Student: The target is thiosulfate sulfurtransferase GlpE from Peptostreptococcaceae: MLIMNVNILNSRKISEMVKNNEFKLIIDLREEELYLVGHLPEAVNIPTGEINDNLEHIRSITNEGILLYCANGNQSVTVGKVLLLDGFNNIYSLANGIKNYKYELYK

The starting nanobody, numbered sequentially along its chain, is: EVQLVESGGGLVQPGRSLTLSCAASGFSVSTTFMGWYRQAPGKQRELVAAMLYDSTQYADSVKGRFTISRDNAKNSIYLQMNSLRPEDTALYYCAAEVDIFLPFDYWGQGTQVTVSS

Structure prediction before any mutation:
């Protein structure tokens, strides 16, 4: 059966998974200016509009275990569904986006 | 209001082709997660094909035979079904995920496809 669900998880669960190195790739979907102000540990920046141009690059790193986040949590769910349709698996999204992330951010 | 109206079903012989259409209103197919489901008598409803933007995926049983596509000007999606088999006989539904947080929240009435000698 096709798996079409993005795993939407809250800030606490995401922070636990980050600490335990459970994601193979973390993508910050916001514009670079916001990424440089603060981002989740180990996150790389690929703005939403650049995702399609970077699909093969992303696939070269992993086809599963990807966390996506944006400012408020809407775009990360939509992008996650695009990845699922493109053959990726185990896709996660930070509920309510980085605005609601209450753990340590890196610069 | 959100509506999905399927058409194009019918009786066809094995090995032939059929195109299903789904006309949508109340939302844009160009930015909405869309899918085709089917349900054979006595079976559970199953996802056949899905698309969002230019990304598509298919159930293994139809890969290489069925193609989902979209016409943004007509606000419609299609299912091109080639090399039809008796096991493709089912009621086919168009479905949309209009609320991105709800799995497929709108459905059409279905169009019957019967593949028989």
């Amino acid at each position: 059966m096709l798996i079409m669900n993005v795993n939407i998880l809250n800030s606490r669960k995401i922070s636990e998974m980050v600490k335990n190195n459970e994601f193979k790739l973390i993508i910050d979907l916001r514009e670079e200016e916001l990424y440089l102000v603060g981002h989740l540990p180990e996150a790389v920046n690929i703005p939403t509009g650049e995702i399609n141009d970077n699909l093969e690059h992303i696939r070269s790193i992993t086809n599963e275990g990807i966390l996506l986040y944006c400012a408020n949590g809407n775009q990360s769910v939509t992008v996650g569904k695009v990845l699922l349709l493109d053959g990726f698996n185990n896709i996660y999204s930070l509920a309510n986006g980085i605005k609601n992330y209450k753990y340590e951010l890196y610069k | 209001e959100v509506q999905l109206v399927e058409s194009g079903g019918g009786l066809v012989q094995p090995g032939r082709s059929l195109t299903l259409s789904c006309a949508a209103s109340g939302f844009s197919v160009s930015t909405t997660f869309m899918g085709w489901y089917r349900q054979a008598p006595g079976k559970q409803r199953e996802l056949v094909a899905a698309m969002l933007y230019d990304s598509t995926q298919y159930a293994d049983s139809v890969k290489g035979r069925f193609t989902i596509s979209r016409d943004n000007a007509k606000n419609s999606i299609y299912l091109q079904m080639n090399s039809l088999r008796p096991e493709d006989t089912a009621l086919y539904y168009c479905a949309a995920e209009v609320d991105i947080f709800l799995p497929f929240d709108y459905w059409g009435q279905g169009t019957q496809v019967t593949v028989s000698s």

All structures and binding effects here are computed predictions, not measurements.

Binder A50 in CDR2 grazes target M4 and L85. How does A50G compare with the starting template?

Tutor: It probably underperforms it by far. The variant has no reliable pose. Glycine may loosen the local backbone as well as removing a methyl group beside those hydrophobic residues.

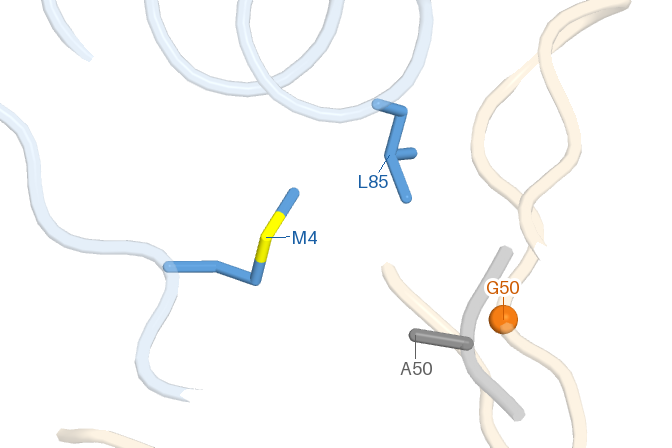
A50G near target M4 and L85, with old side chains gray, new ones orange and target residues blue. Dashes in these pictures mark polar contacts in a single prediction; some don't hold up in repeat predictions, and the text doesn't count them.

Student: In CDR3, F101 rests against target I8 and N74. Does F101L improve or worsen binding?

Tutor: It is predicted to worsen it, and the binder's placement becomes uncertain. Leucine is still hydrophobic, so it may be the ring's reach or shape that is missed.

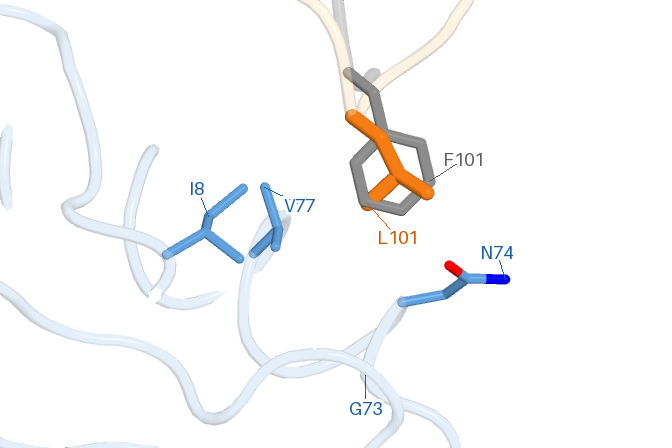
F101L beside target I8, G73, N74 and V77.

Student: L52 in CDR2 leans on target V82. Which way does binding move with L52H?

Tutor: Sharply downward, in the prediction. No convincing complex forms, perhaps because a polar ring makes a poor partner for valine.

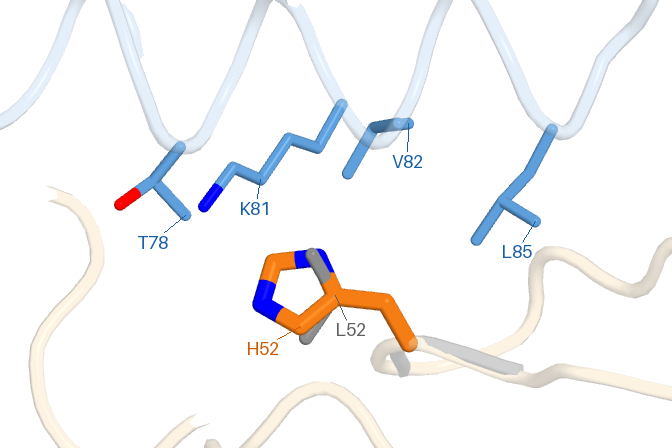
L52H laid onto the template's pose, with target T78, K81, V82 and L85.

Student: F33 in CDR1 lies against target M4, K81 and L85. How does F33L fare together with L52D, next to target V82?

Tutor: It probably falls far below the template. No pose is trustworthy. Shrinking the aromatic side chain and putting a charge beside valine could each hurt.

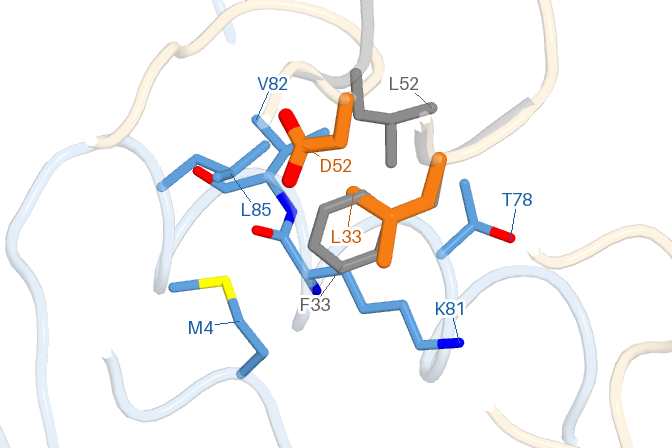
F33L and L52D laid onto the template's pose, with target M4, T78, K81, V82 and L85.

Student: Does L52I help or hurt at that same contact with target V82?

Tutor: It is expected to hurt, though less than histidine. The docking is unresolved. Isoleucine keeps leucine's size and greasiness but branches nearer the backbone, which suggests that shape matters here.

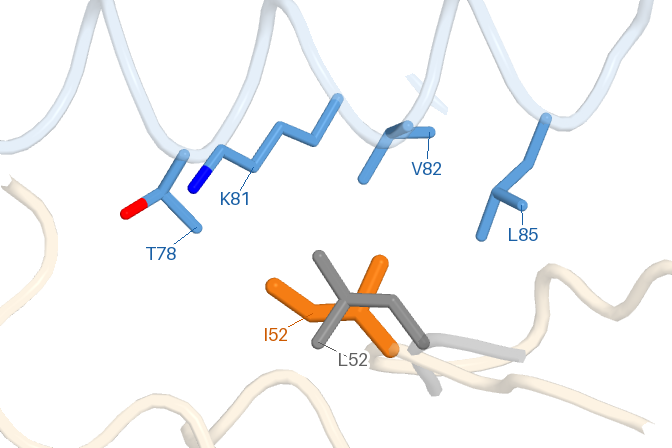
L52I among target T78, K81, V82 and L85.

Student: S55 in CDR2 touches target L85 and hydrogen-bonds to D86. I100 in CDR3 touches target N74, and its backbone hydrogen-bonds to K81. Where does binding go with S55I plus I100N?

Tutor: Steeply downward, as modelled, with no dependable pose. One substitution removes a hydrogen-bonding hydroxyl and the other a hydrophobic side chain. Either could be responsible.

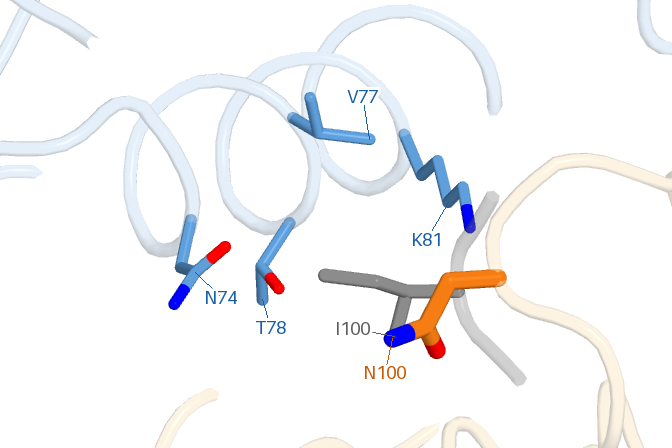
I100N with target N74, V77, T78 and K81.

Student: M51 in CDR2 only brushes target L85. How does M51V compare?

Tutor: It probably underperforms the template, and its pose is unclear. Such a faint contact hardly explains that, though methionine might support the loop from within.

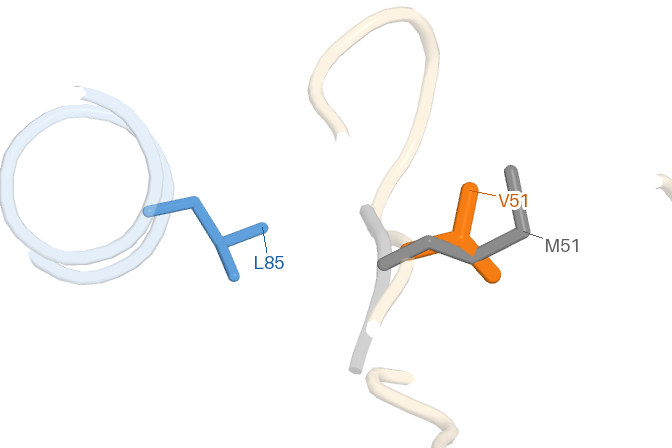
M51V near target L85.

Student: Does S55K, replacing the serine that meets target L85 and D86, improve or worsen binding?

Tutor: It improves predicted binding, and this variant becomes the template. K55 forms a salt bridge with target D86 and lies along V82 and L85. Lysine's hydrocarbon stem and charged tip seem to suit a greasy patch bordered by an acid. The gain comes despite looser contact of binder L52 with target V82, and of binder F101 with target I8.

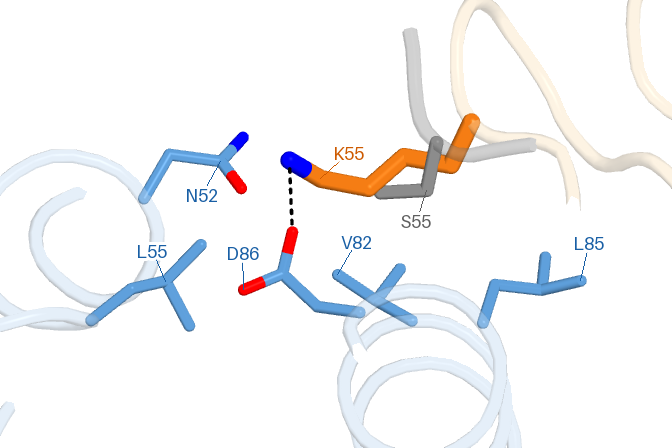
S55K with target N52, L55, V82, L85 and D86.

Student: Q57 in CDR2 now sits against target L2, M4 and L85. Which way does Q57M move binding?

Tutor: Far downward, by the prediction, leaving no settled pose. The contacts don't explain it, since those hydrophobic neighbors might be expected to welcome methionine.

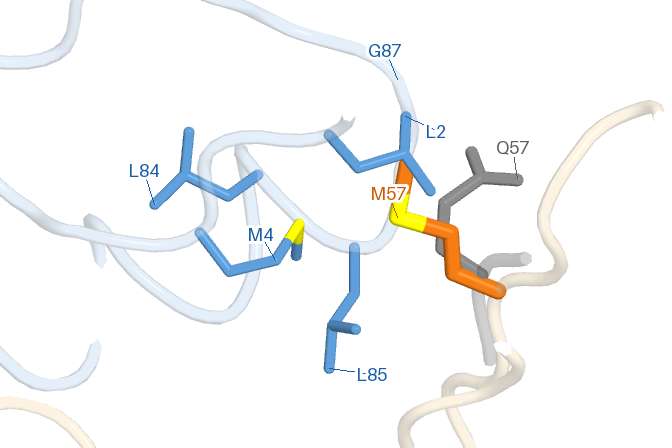
Q57M among target L2, M4, L84, L85 and G87.

Student: E97 in CDR3 forms a salt bridge with target K81, while binder L52 skims target T78, K81, V82 and L85. How does L52Y with E97Y perform?

Tutor: Probably far below the template. The binder cannot be placed with confidence. Losing the charge pair, crowding position 52, or both could account for it.

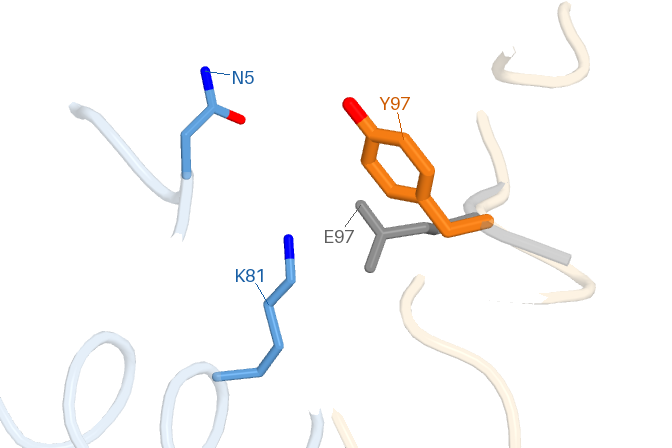
E97Y laid onto the template's pose, with target N5 and K81.

Student: Y53 in CDR2 lightly touches target T78 and V82. Does Y53L strengthen or weaken binding?

Tutor: It is predicted to weaken it greatly. L53 makes no lasting contact with the target, so the longer aromatic side chain may be needed to reach this helix.

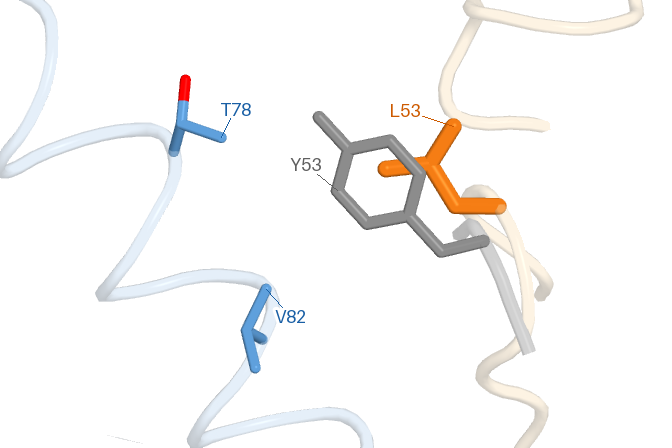
Y53L near target T78 and V82.

Student: Where does binding go with Y53N at that same spot, plus F101R, replacing the ring against target G73, N74 and V77?

Tutor: Downward, as computed. N53 finds no steady partner. R101 meets target I8 and V77 and hydrogen-bonds to N74, while binder I100 shifts from target N74 to T78 and K81. Given Y53L, losing tyrosine is a plausible cause, though neither substitution is isolated.

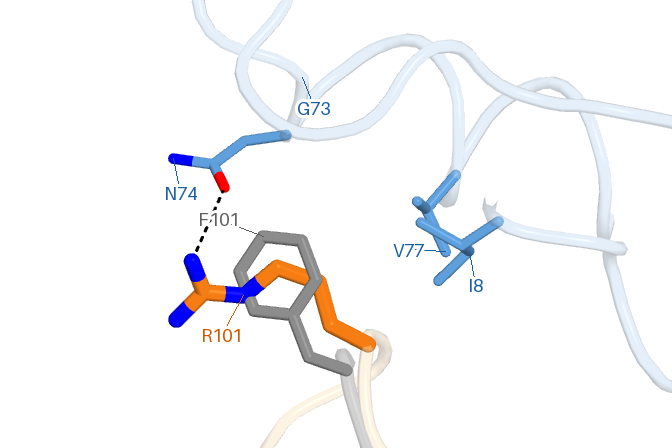
F101R beside target I8, G73, N74 and V77.

Student: Y58 in CDR2 just grazes target L2. How does Y58H compare with the template?

Tutor: It probably outperforms it, and H58 joins K55 in the new template. Histidine still only grazes target L2, but binder Y53 now settles against target T78. The benefit may be indirect, through how CDR2 sits.

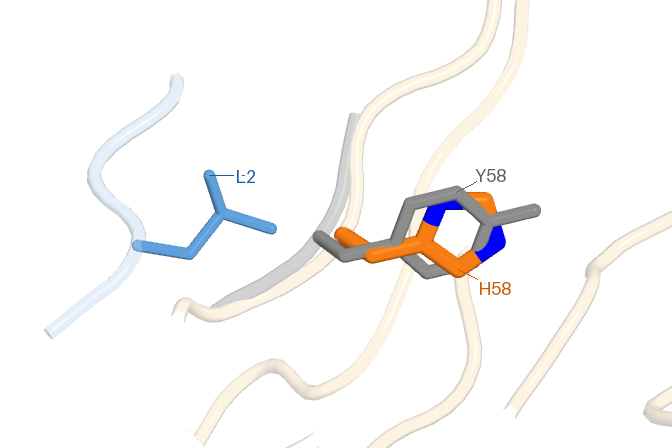
Y58H next to target L2.

Student: With binder Y53 on target T78, and binder I100 on target N74 and V77, does Y53L plus I100V improve or worsen binding?

Tutor: It worsens modelled binding considerably. L53 again lacks a stable contact, and V100 keeps only target V77. Y53L alone is already costly, so valine's share is unclear.

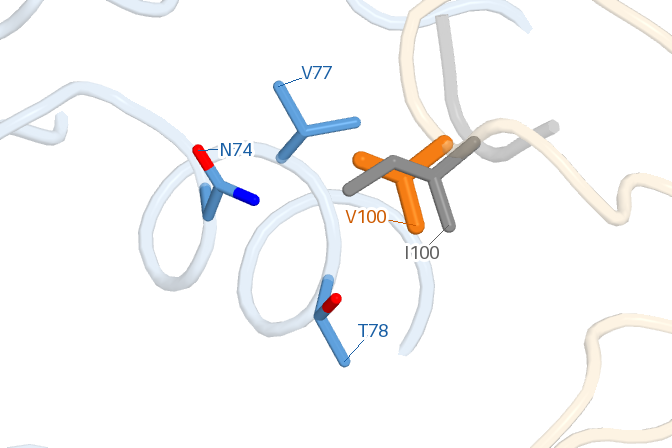
I100V with target N74, V77 and T78.

Student: T56 in CDR2 brushes target L85, and binder F101 rests on target N74 and V77. Which direction does binding take with T56Y and F101R?

Tutor: Upward, in the prediction, and both enter the template. Y56 still only brushes target L85. R101 hydrogen-bonds to target N74, and binder I100 gains packing against target T78 and K81. Both variants with F101R show those contacts, so arginine may reseat CDR3, but the improvement belongs to the pair.

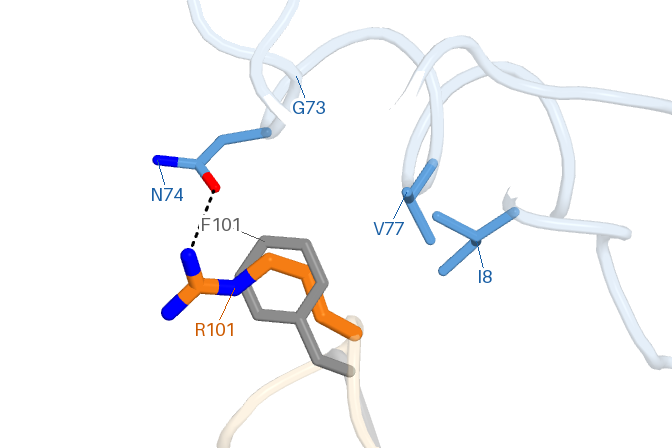
F101R with target I8, G73, N74 and V77.

Student: Binder L52 skims target T78, K81, V82 and L85, and A59 in CDR2 just reaches target L2. How does L52V with A59S fare?

Tutor: It probably trails the template by a wide margin. V52 presses on target L85, and S59 stays marginal at target L2. Binder Q57 loses target M4, and binder I100 slips from target T78 and K81 back to N74. Valine's early branching, like isoleucine's, may disturb the fit, though A59S could contribute.

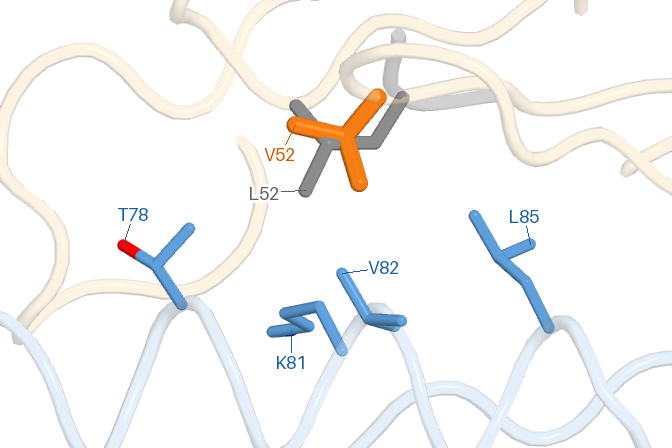
L52V among target T78, K81, V82 and L85.

Student: Which variant is best overall?

Tutor: The one carrying S55K, T56Y, Y58H and F101R. It is predicted to bind far better than the start, with a confidently modelled interface: EVQLVESGGGLVQPGRSLTLSCAASGFSVSTTFMGWYRQAPGKQRELVAAMLYDKYQHADSVKGRFTISRDNAKNSIYLQMNSLRPEDTALYYCAAEVDIRLPFDYWGQGTQVTVSS

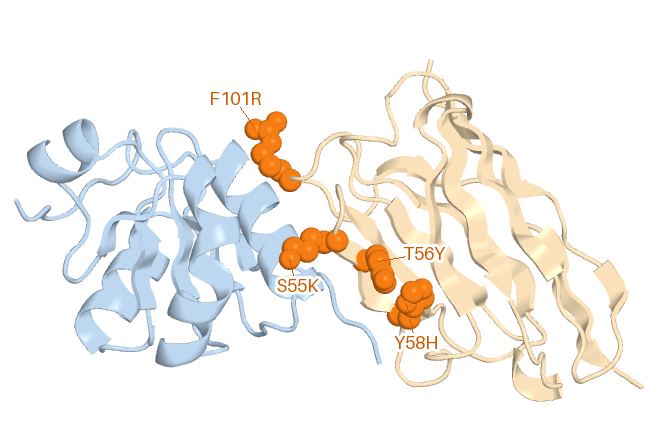
The whole final complex, with the target pale blue, the binder pale orange and side chains that differ from the start as orange spheres.

Student: What does this target want from a binder?

Tutor: The predictions favor close packing over target L2, M4, V82 and L85, supplied by binder F33, framework L47, K55 and Q57. They also favor complementary charges: binder K55 against target D86, and binder E97 against target K81.

Along the target helix, they favor an aromatic binder Y53 reaching target T78, and a hydrophobic binder I100 against target V77, T78 and K81. Binder R101, hydrogen-bonded to target N74, does well in combination with T56Y, and histidine is preferred to tyrosine at binder position 58.

Light contact does not make a position free to change. In the binder, the predictions favor keeping A50, M51 and especially L52, where every variant with a replacement fares worse. They also argue against leucine at 53 or 101 and methionine at 57, so hydrophobicity alone seems a poor substitute for reach and shape.